# Fitting a nanobody to an acidic, greasy-patched face of PAI 1

The binder covers a face built from helices, a short stretch of strand and the loops between them. Acidic side chains are scattered across it, with small and greasy residues exposed among them. The target is protease synthase and sporulation negative regulatory protein PAI 1, from Bacillota; the sequence may be one domain of it.

Target sequence: MNLVFKKITTDDIAKLQQIAKDTFRETFGHHNTDAELAAYFNTAFSHETLTKEVLNPESQHYFAILDGTIAGYLKLNQGAAQTEQELENAFEVQRIYVLQAFQGQGLGKFLFEKALQLACETDCEWVWLGVWDQNYKAQRFYAKYQFERFGEHQFPVADKVDTDWLLRRSVASLQAQFGNK

The binder is a nanobody, which meets the target through its three CDR loops.

Starting binder sequence: QVQLQESGGGLVQAGGSLRLSCAASGRTYRPALMGWFRQAPGKEREFVAAVIWDVGVPYYADSVKGRFTISRDNAKNTVFLQMNSLKPEDTAVYYCAGASGYFDPYKERFYFYWGKGTQVTVSS

Here is the predicted structure of the unmutated complex.
């Protein structure tokens, strides 16, 4: 088993676009019509949008590659690129997705631990993320890494409201746990 | 909650220009999309323009393409609509709107935060 963590560049936009669409459809496709998915893909995952996101120096994107196949991806943000500004000096894990065919093989853990390692290499005080309030599996996963709820954010979507919990962990506690000098 | 406040409307002669502003306040997060819609008397509200907040990618209604430019200033939580070469048919109340997700930018049903509107009147 050969598992690689590869930084995404502008040479990879087509591959990034494909995995972003595929993982989004697998994760959220049950809640959206084909037309809604297409509109989302033409907005959030257009070639132009993804290129500008990859070129933003406050964002970082990575693939998880298992035995030569792109199996998942990660998007990390700092500064103004973050989706929320409630924490000062913070490092956001915005997107962490693994293709359904590759789930159950530790790739989510691999990507998340790489994100935490990268956060420890910054001068940020906090690592944070959002998680759907009914995604109990993901909530238990983050609790194992000692992430704690500090807020919530409601997403009104069409005729319903989704709620995300906002979770954080101090970078200092991560550094102490992992012996980062 | 997000609160949106439009400004910059007024009376202008055909061929003139106006710049609309929309300031967002009352919370710490930013929408995924910010946009402008307009409603002329007796007509349905229609899409004018939208911008992806993070990266500045714009979308325009065909009727305003080449004449209007949408932009934003992340530091000020403000979106702008520069309206050039104005025509009498651009007369409407202009509403600023925000969406939490990346849905169809042309469809008002996906925008949940709305300003009270600002009047633009273009005289011939």
């Amino acid at each position: 088993m050969n598992l690689v963590f590869k930084k995404i560049t502008t040479d990879d936009i087509a591959k990034l676009q494909q995995i972003a669409k595929d993982t989004f459809r697998e994760t959220f496709g049950h809640h959206n019509t084909d037309a809604e998915l297409a509109a989302y893909f033409n907005t959030a995952f257009s070639h132009e949008t993804l290129t500008k996101e990859v070129l933003n120096p406050e964002s970082q994107h990575y693939f998880a590659i298992l035995d030569g196949t792109i199996a998942g991806y990660l998007k990390l943000n700092q500064g103004a690129a973050q989706t929320e500004q409630e924490l000062e000096n913070a490092f956001e894990v915005q997107r962490i997705y693994v293709l359904q065919a590759f789930q159950g093989q530790g790739l989510g853990k691999f990507l998340f631990e790489k994100a935490l390692q990268l956060a420890c290499e910054t001068d940020c005080e906090w690592v944070w993320l959002g998680v759907w309030d009914q995604n109990y599996k993901a909530q238990r996963f983050y609790a194992k890494y000692q992430f704690e709820r500090f807020g919530e954010h409601q997403f009104p979507v069409a005729d319903k409201v989704d709620t995300d919990w906002l979770l954080r962990r101090s970078v200092a506690s991560l550094q102490a746990q992992f012996g980062n000098k | 909650q997000v609160q949106l406040q439009e400004s910059g409307g007024g009376l202008v002669q055909a061929g003139g220009s106006l710049r609309l502003s929309c300031a967002a306040s009352g919370r710490t997060y930013r929408p995924a999309l910010m946009g402008w819609f307009r409603q002329a008397p007796g007509k349905e509200r229609e899409f004018v323009a939208a911008v992806i907040w993070d990266v500045g990618v714009p979308y325009y209604a065909d009727s305003v393409k080449g004449r209007f430019t949408i932009s934003r200033d992340n530091a000020k939580n403000t979106v702008f609509l520069q309206m050039n070469s104005l025509k009498p048919e651009d007369t409407a109340v202009y509403y600023c709107a925000g969406a939490s997700g990346y849905f169809d930018p042309y469809k008002e049903r996906f925008y949940f935060y709305w300003g009270k509107g600002t009047q633009v009147t273009v005289s011939s």

Numbering runs sequentially along each chain. Every structure and every outcome here is computed; no binding has been measured.

In the starting model, CDR2 lies over target residues T43 to E53, with binder I52, V55 and V57 supplying greasy contacts. In CDR1, binder R30 hydrogen-bonds to the backbone of target A80, A81 and Q82. CDR3 reaches across target A39, Y40 and the strand at F155 to V157, and its R109 forms a salt bridge with target E36.

## Y102→L with F110→Y

Think of Y102→L plus F110→Y, both in CDR3, as a predicted upgrade to binding. Y102 packs on target Y40, T43 and A44; L102 keeps T43 and A44, while neighboring F103 picks up Y40 and a backbone hydrogen bond to T43. F110 has no steady contact, whereas Y110 packs on A158. A compact greasy side chain probably suits the T43/A44 patch, but the two mutations are not separated. Both carry forward into the template.

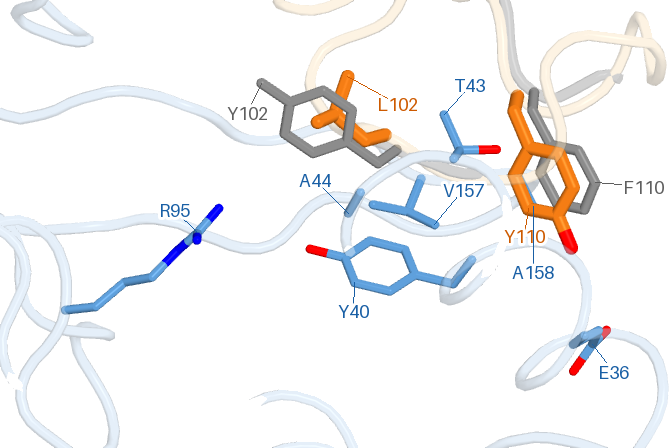
Y102→L and F110→Y near target Y40, T43, A44 and A158, with old side chains gray, new ones orange and target residues blue. Each close-up shows one of several predicted models, with close polar atoms joined by dashes; the text goes by what most predictions agree on, which may be fewer bonds.

## P105→I

The binder with P105→I should, by prediction, bind the target far less avidly than the template. P105 sits in CDR3 against target T43, and I105 still packs there. The changes lie around it: F103 loses its backbone hydrogen bond to T43 and its contact with V157, though it gains F24, while L102 gains Y40 and a backbone bond to T43. This reshuffling doesn't fully explain so large a loss. The template stays.

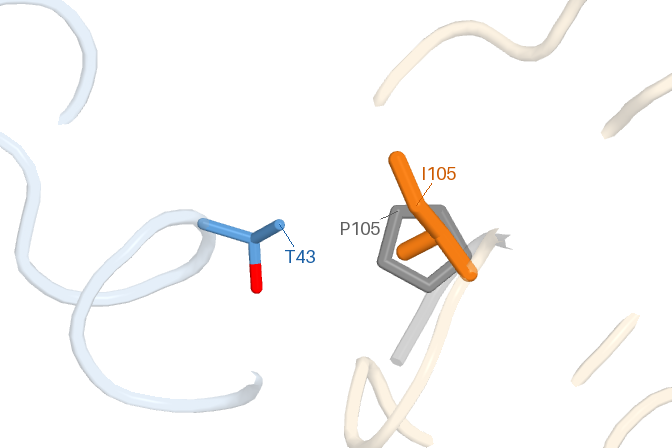
P105→I beside target T43.

## Y29→F with L102→G

Predicted affinity for the target following Y29→F and L102→G, with the template as reference, decreases greatly. In the template, Y29 of CDR1 packs on target E84 and H153, and L102 of CDR3 on T43 and A44. The model finds no settled placement for the variant, so its new contacts are unknown. Glycine has no side chain to cover T43 and A44, a likely part of the problem, but the pair leaves the blame unassigned. The template is unchanged.

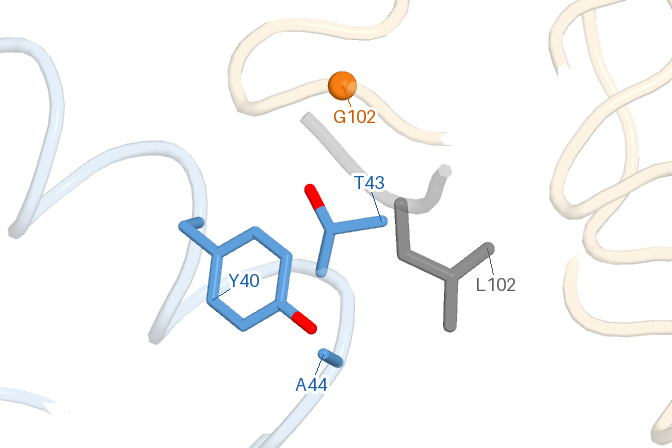
L102→G near target Y40, T43 and A44, with the variant laid onto the earlier design's pose.

## F103→D with D104→F

With F103→D and D104→F, the binder may well bind the target much less avidly, the prediction says. Template F103 packs on target Y40 and V157 and makes a backbone hydrogen bond to T43; D104 packs on A39. The variant has no reliable modelled pose. A charged D103 is probably a poor substitute for an aromatic ring between Y40 and V157, though D104→F could also contribute. Neither mutation is kept.

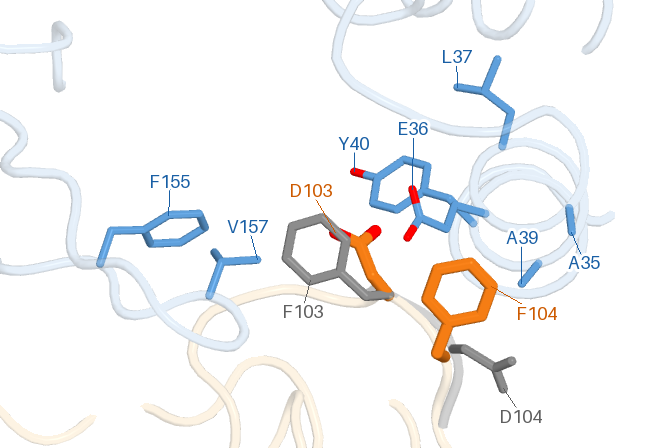
F103→D and D104→F near target A39, Y40 and V157, with the variant laid onto the earlier design's pose.

## F103→M with D104→Y

The variant carrying F103→M and D104→Y is predicted to engage the target far less strongly than the template does. The same two positions are at stake, F103 against target Y40 and V157 and D104 against A39, and again the prediction cannot place the variant with confidence. Methionine is greasy but not aromatic, so the missing ring may matter at 103. The bulkier Y104 is an equally open suspect. The template holds.

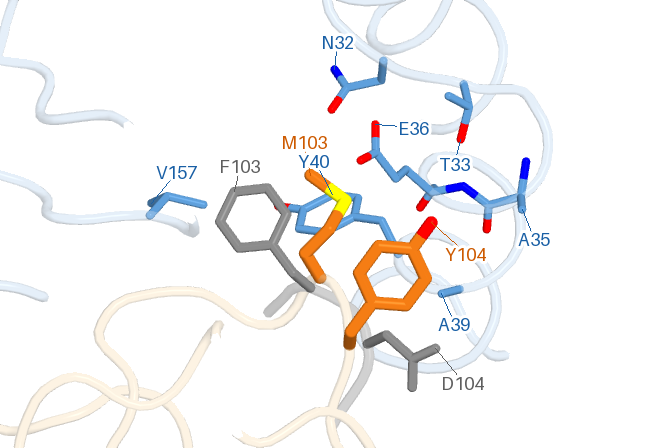
F103→M and D104→Y near target N32, E36, A39, Y40 and V157.

## D104→T

Think of D104→T as a predicted downgrade to binding, this time with position 104 changed alone. D104 packs on target A39; T104 makes only fleeting contact with A39 and T43. Y110 gains a hydrogen bond to E36, which evidently doesn't compensate in the prediction. The weakened contact at A39 is the likeliest reason. D104 remains in the template.

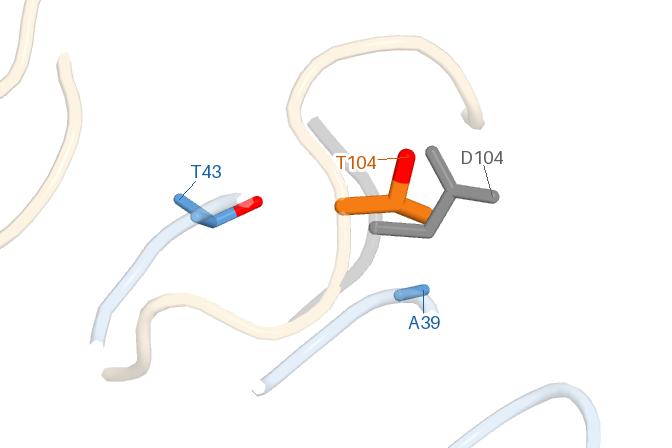
D104→T near target A39 and T43.

## I52→V

The binder with I52→V should bind the target less avidly than the template, according to the prediction. I52, in CDR2, packs on target T43 and T49. The shorter V52 only grazes T43 and no longer reaches T49. Y59 gains a hydrogen bond to the backbone of N42, yet the predicted balance is still a loss. The missing bulk probably leaves this spot underfilled. I52 stays.

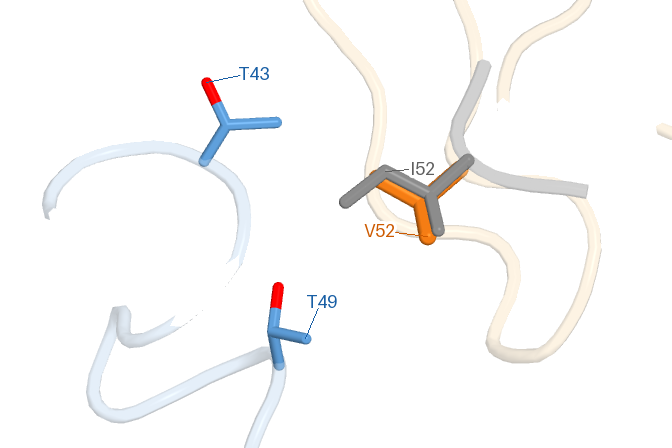
I52→V near target T43 and T49.

## R109→W

Predicted affinity for the target following R109→W, with the template as reference, decreases sharply. R109, in CDR3, forms a salt bridge with target E36. Tryptophan carries no charge and cannot replace it, and the model offers no trustworthy position for W109. Losing the positive partner for E36 is the probable cause. The template keeps its arginine.

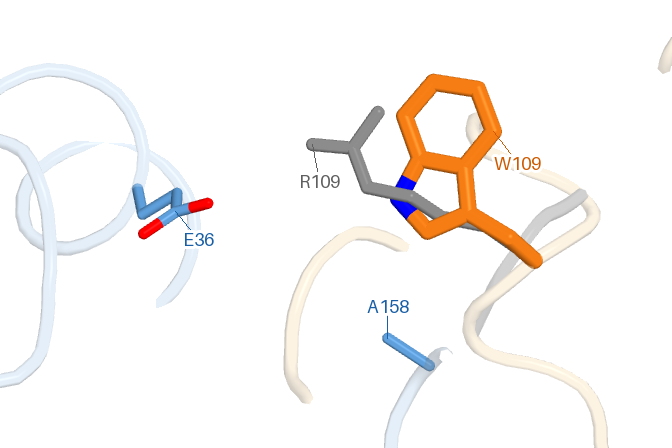
R109→W near target E36 and A158, with the variant laid onto the earlier design's pose.

## V57→N with Y110→A

With V57→N and Y110→A, the binder may well bind the target much less avidly, again as a prediction. V57, in CDR2, packs on target E48 and K52, while Y110, in CDR3, packs on A158. No dependable pose emerges for the variant. Asparagine is more polar than valine, and alanine sheds the tyrosine ring, so both contacts are likely weakened; which loss weighs more is unknown. Neither mutation is adopted.

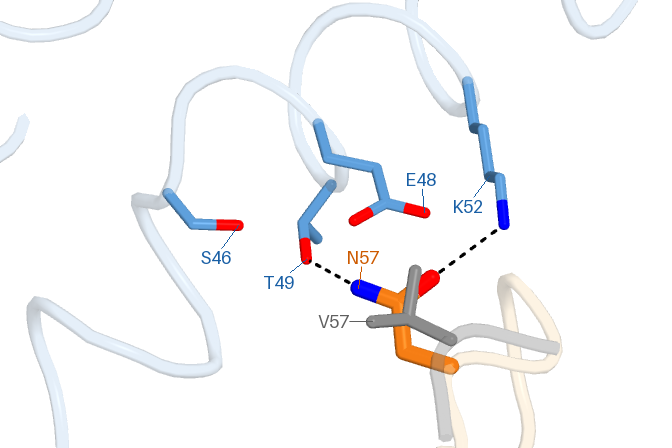
V57→N near target S46, E48, T49 and K52.

## V55→G with V57→L

The variant with V55→G and V57→L is predicted to engage the target far less strongly than the template does. Template V55 packs on target K52 and E53, its CDR2 neighbor V57 on E48 and K52. The variant's modelled placement is too uncertain to read. Glycine removes the greasy side chain at 55, a plausible cause, but the larger L57 may also fit badly. Both valines stay.

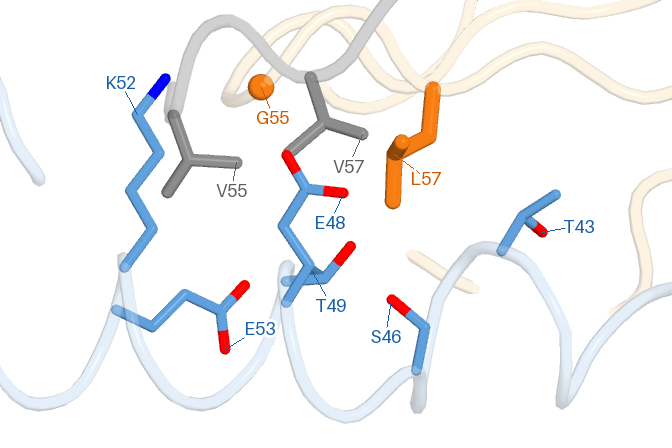
V55→G and V57→L near target E48, T49, K52 and E53.

## Y29→L

Think of Y29→L as a neutral edit for binding, as far as the prediction can tell. Y29, in CDR1, packs on target E84 and H153; L29 keeps H153 and gives up E84. Elsewhere, R109 gains a contact with A158. Leucine's greasy bulk seems enough to hold the H153 contact, and the E84 contact seems to matter little. With no predicted gain, Y29 stays in the template.

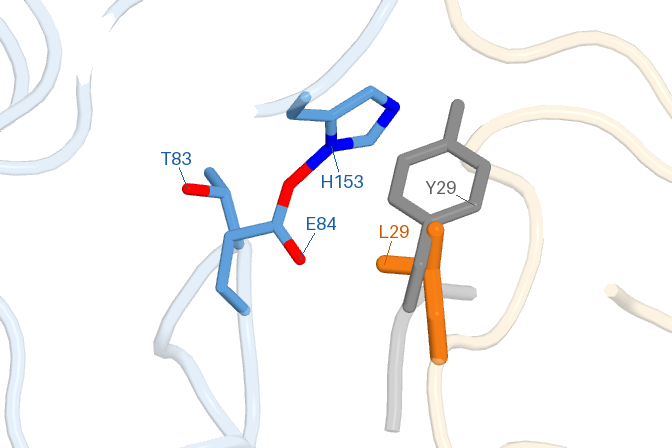
Y29→L near target T83, E84 and H153.

## Y59→W with S100→R

The binder with Y59→W and S100→R should bind the target far less avidly than the template, the prediction indicates. Y59, in CDR2, packs on target T43, and S100, in CDR3, packs on F155. The variant has no pose firm enough to show what W59 or R100 touches. Arginine is much larger than serine and may crowd the spot beside F155, but the tryptophan could be just as responsible. The template is retained.

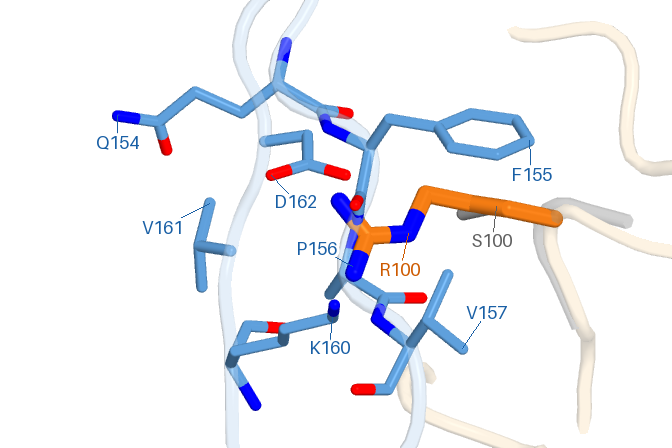
S100→R near target F155, P156 and V157, with the variant laid onto the earlier design's pose.

## F103→W

Predicted affinity for the target following F103→W, with the template as reference, increases. F103 packs on target Y40 and V157, with a backbone hydrogen bond to T43. W103 keeps both packing contacts and adds F24, N32 and E36, while its backbone now bonds to that of Y40 instead. S100 also gains a hydrogen bond to the backbone of P156. The larger aromatic surface probably covers more of this patch. W103 enters the template.

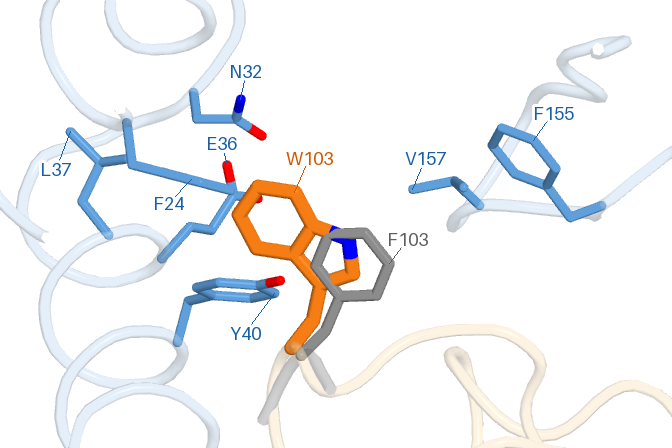
F103→W near target F24, N32, E36, Y40 and V157.

## T28→V with F112→S

With T28→V and F112→S, the binder may well bind the target more avidly, by prediction. T28, in CDR1, packs on target E86, whereas V28 merely brushes E84. F112, in CDR3, packs on P156, V157 and A158; S112 keeps only P156 but adds a hydrogen bond to its backbone. Y110 gains V157, and Y29 loses E84. The new polar contact at P156 may help, though the pair hides each mutation's share. Both join the template.

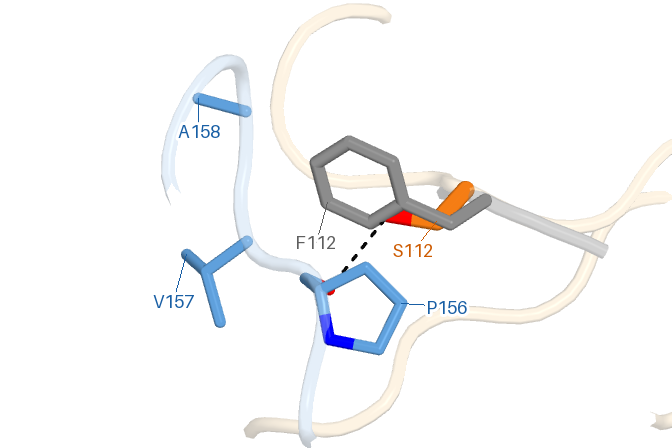
F112→S near target P156, V157 and A158.

## G101→N with D104→N

The variant with G101→N and D104→N is predicted to engage the target about as strongly as the template does. Both positions are in CDR3. G101 has no steady contact, while N101 packs on target V157; N104 keeps D104's contact with A39. I52 also gains T49, L102 gains Y40, and Y59 gains a hydrogen bond to the backbone of N42. Why these additions bring no predicted benefit is unclear. The template stands.

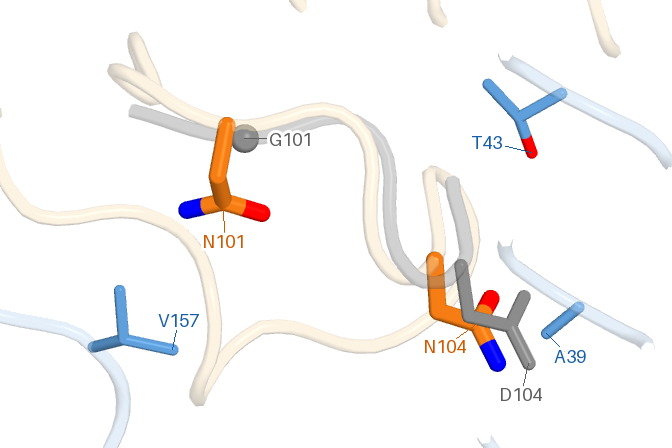
G101→N and D104→N near target A39, T43 and V157.

## The best design

The best design overall is the template with T28→V, Y102→L, F103→W, F110→Y and F112→S, predicted to bind far better than the starting binder.

Final binder sequence: QVQLQESGGGLVQAGGSLRLSCAASGRVYRPALMGWFRQAPGKEREFVAAVIWDVGVPYYADSVKGRFTISRDNAKNTVFLQMNSLKPEDTAVYYCAGASGLWDPYKERYYSYWGKGTQVTVSS

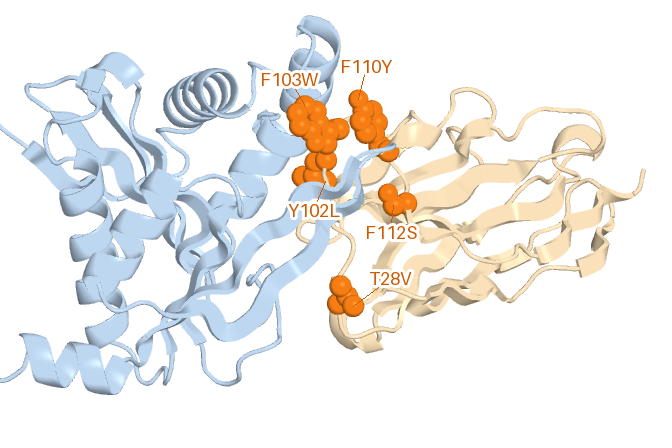
The whole final complex, with the target pale blue, the binder pale orange and the side chains that differ from the start as orange spheres.

## What this target wants from a binder

The predictions favor a CDR3 centered on a large aromatic at 103, where tryptophan covers target F24, N32, E36 and Y40. Position 109 wants a positive charge facing E36. At 102, leucine suits T43 and A44, though it was only tested alongside other mutations. P105 is best left alone, even if the contacts don't say why.

At 104, a side chain that holds A39 seems to be needed: aspartate does so, asparagine appears tolerated, and threonine loses ground. The aromatics tried there fared badly, but only in company with changes at 103. Near P156, a small polar serine at 112 looks favorable, and tyrosine at 110 is a reasonable choice; both rest on paired mutations.

In CDR2, isoleucine at 52 beats the shorter valine against T43. Valines at 55 and 57 are the safer choice over E48, K52 and E53, although neither was tested alone. CDR1 is more forgiving at 29, where tyrosine and leucine are predicted to perform alike. Above all, the predictions warn against removing the charge at 109 or trading the aromatic at 103 for something smaller or charged.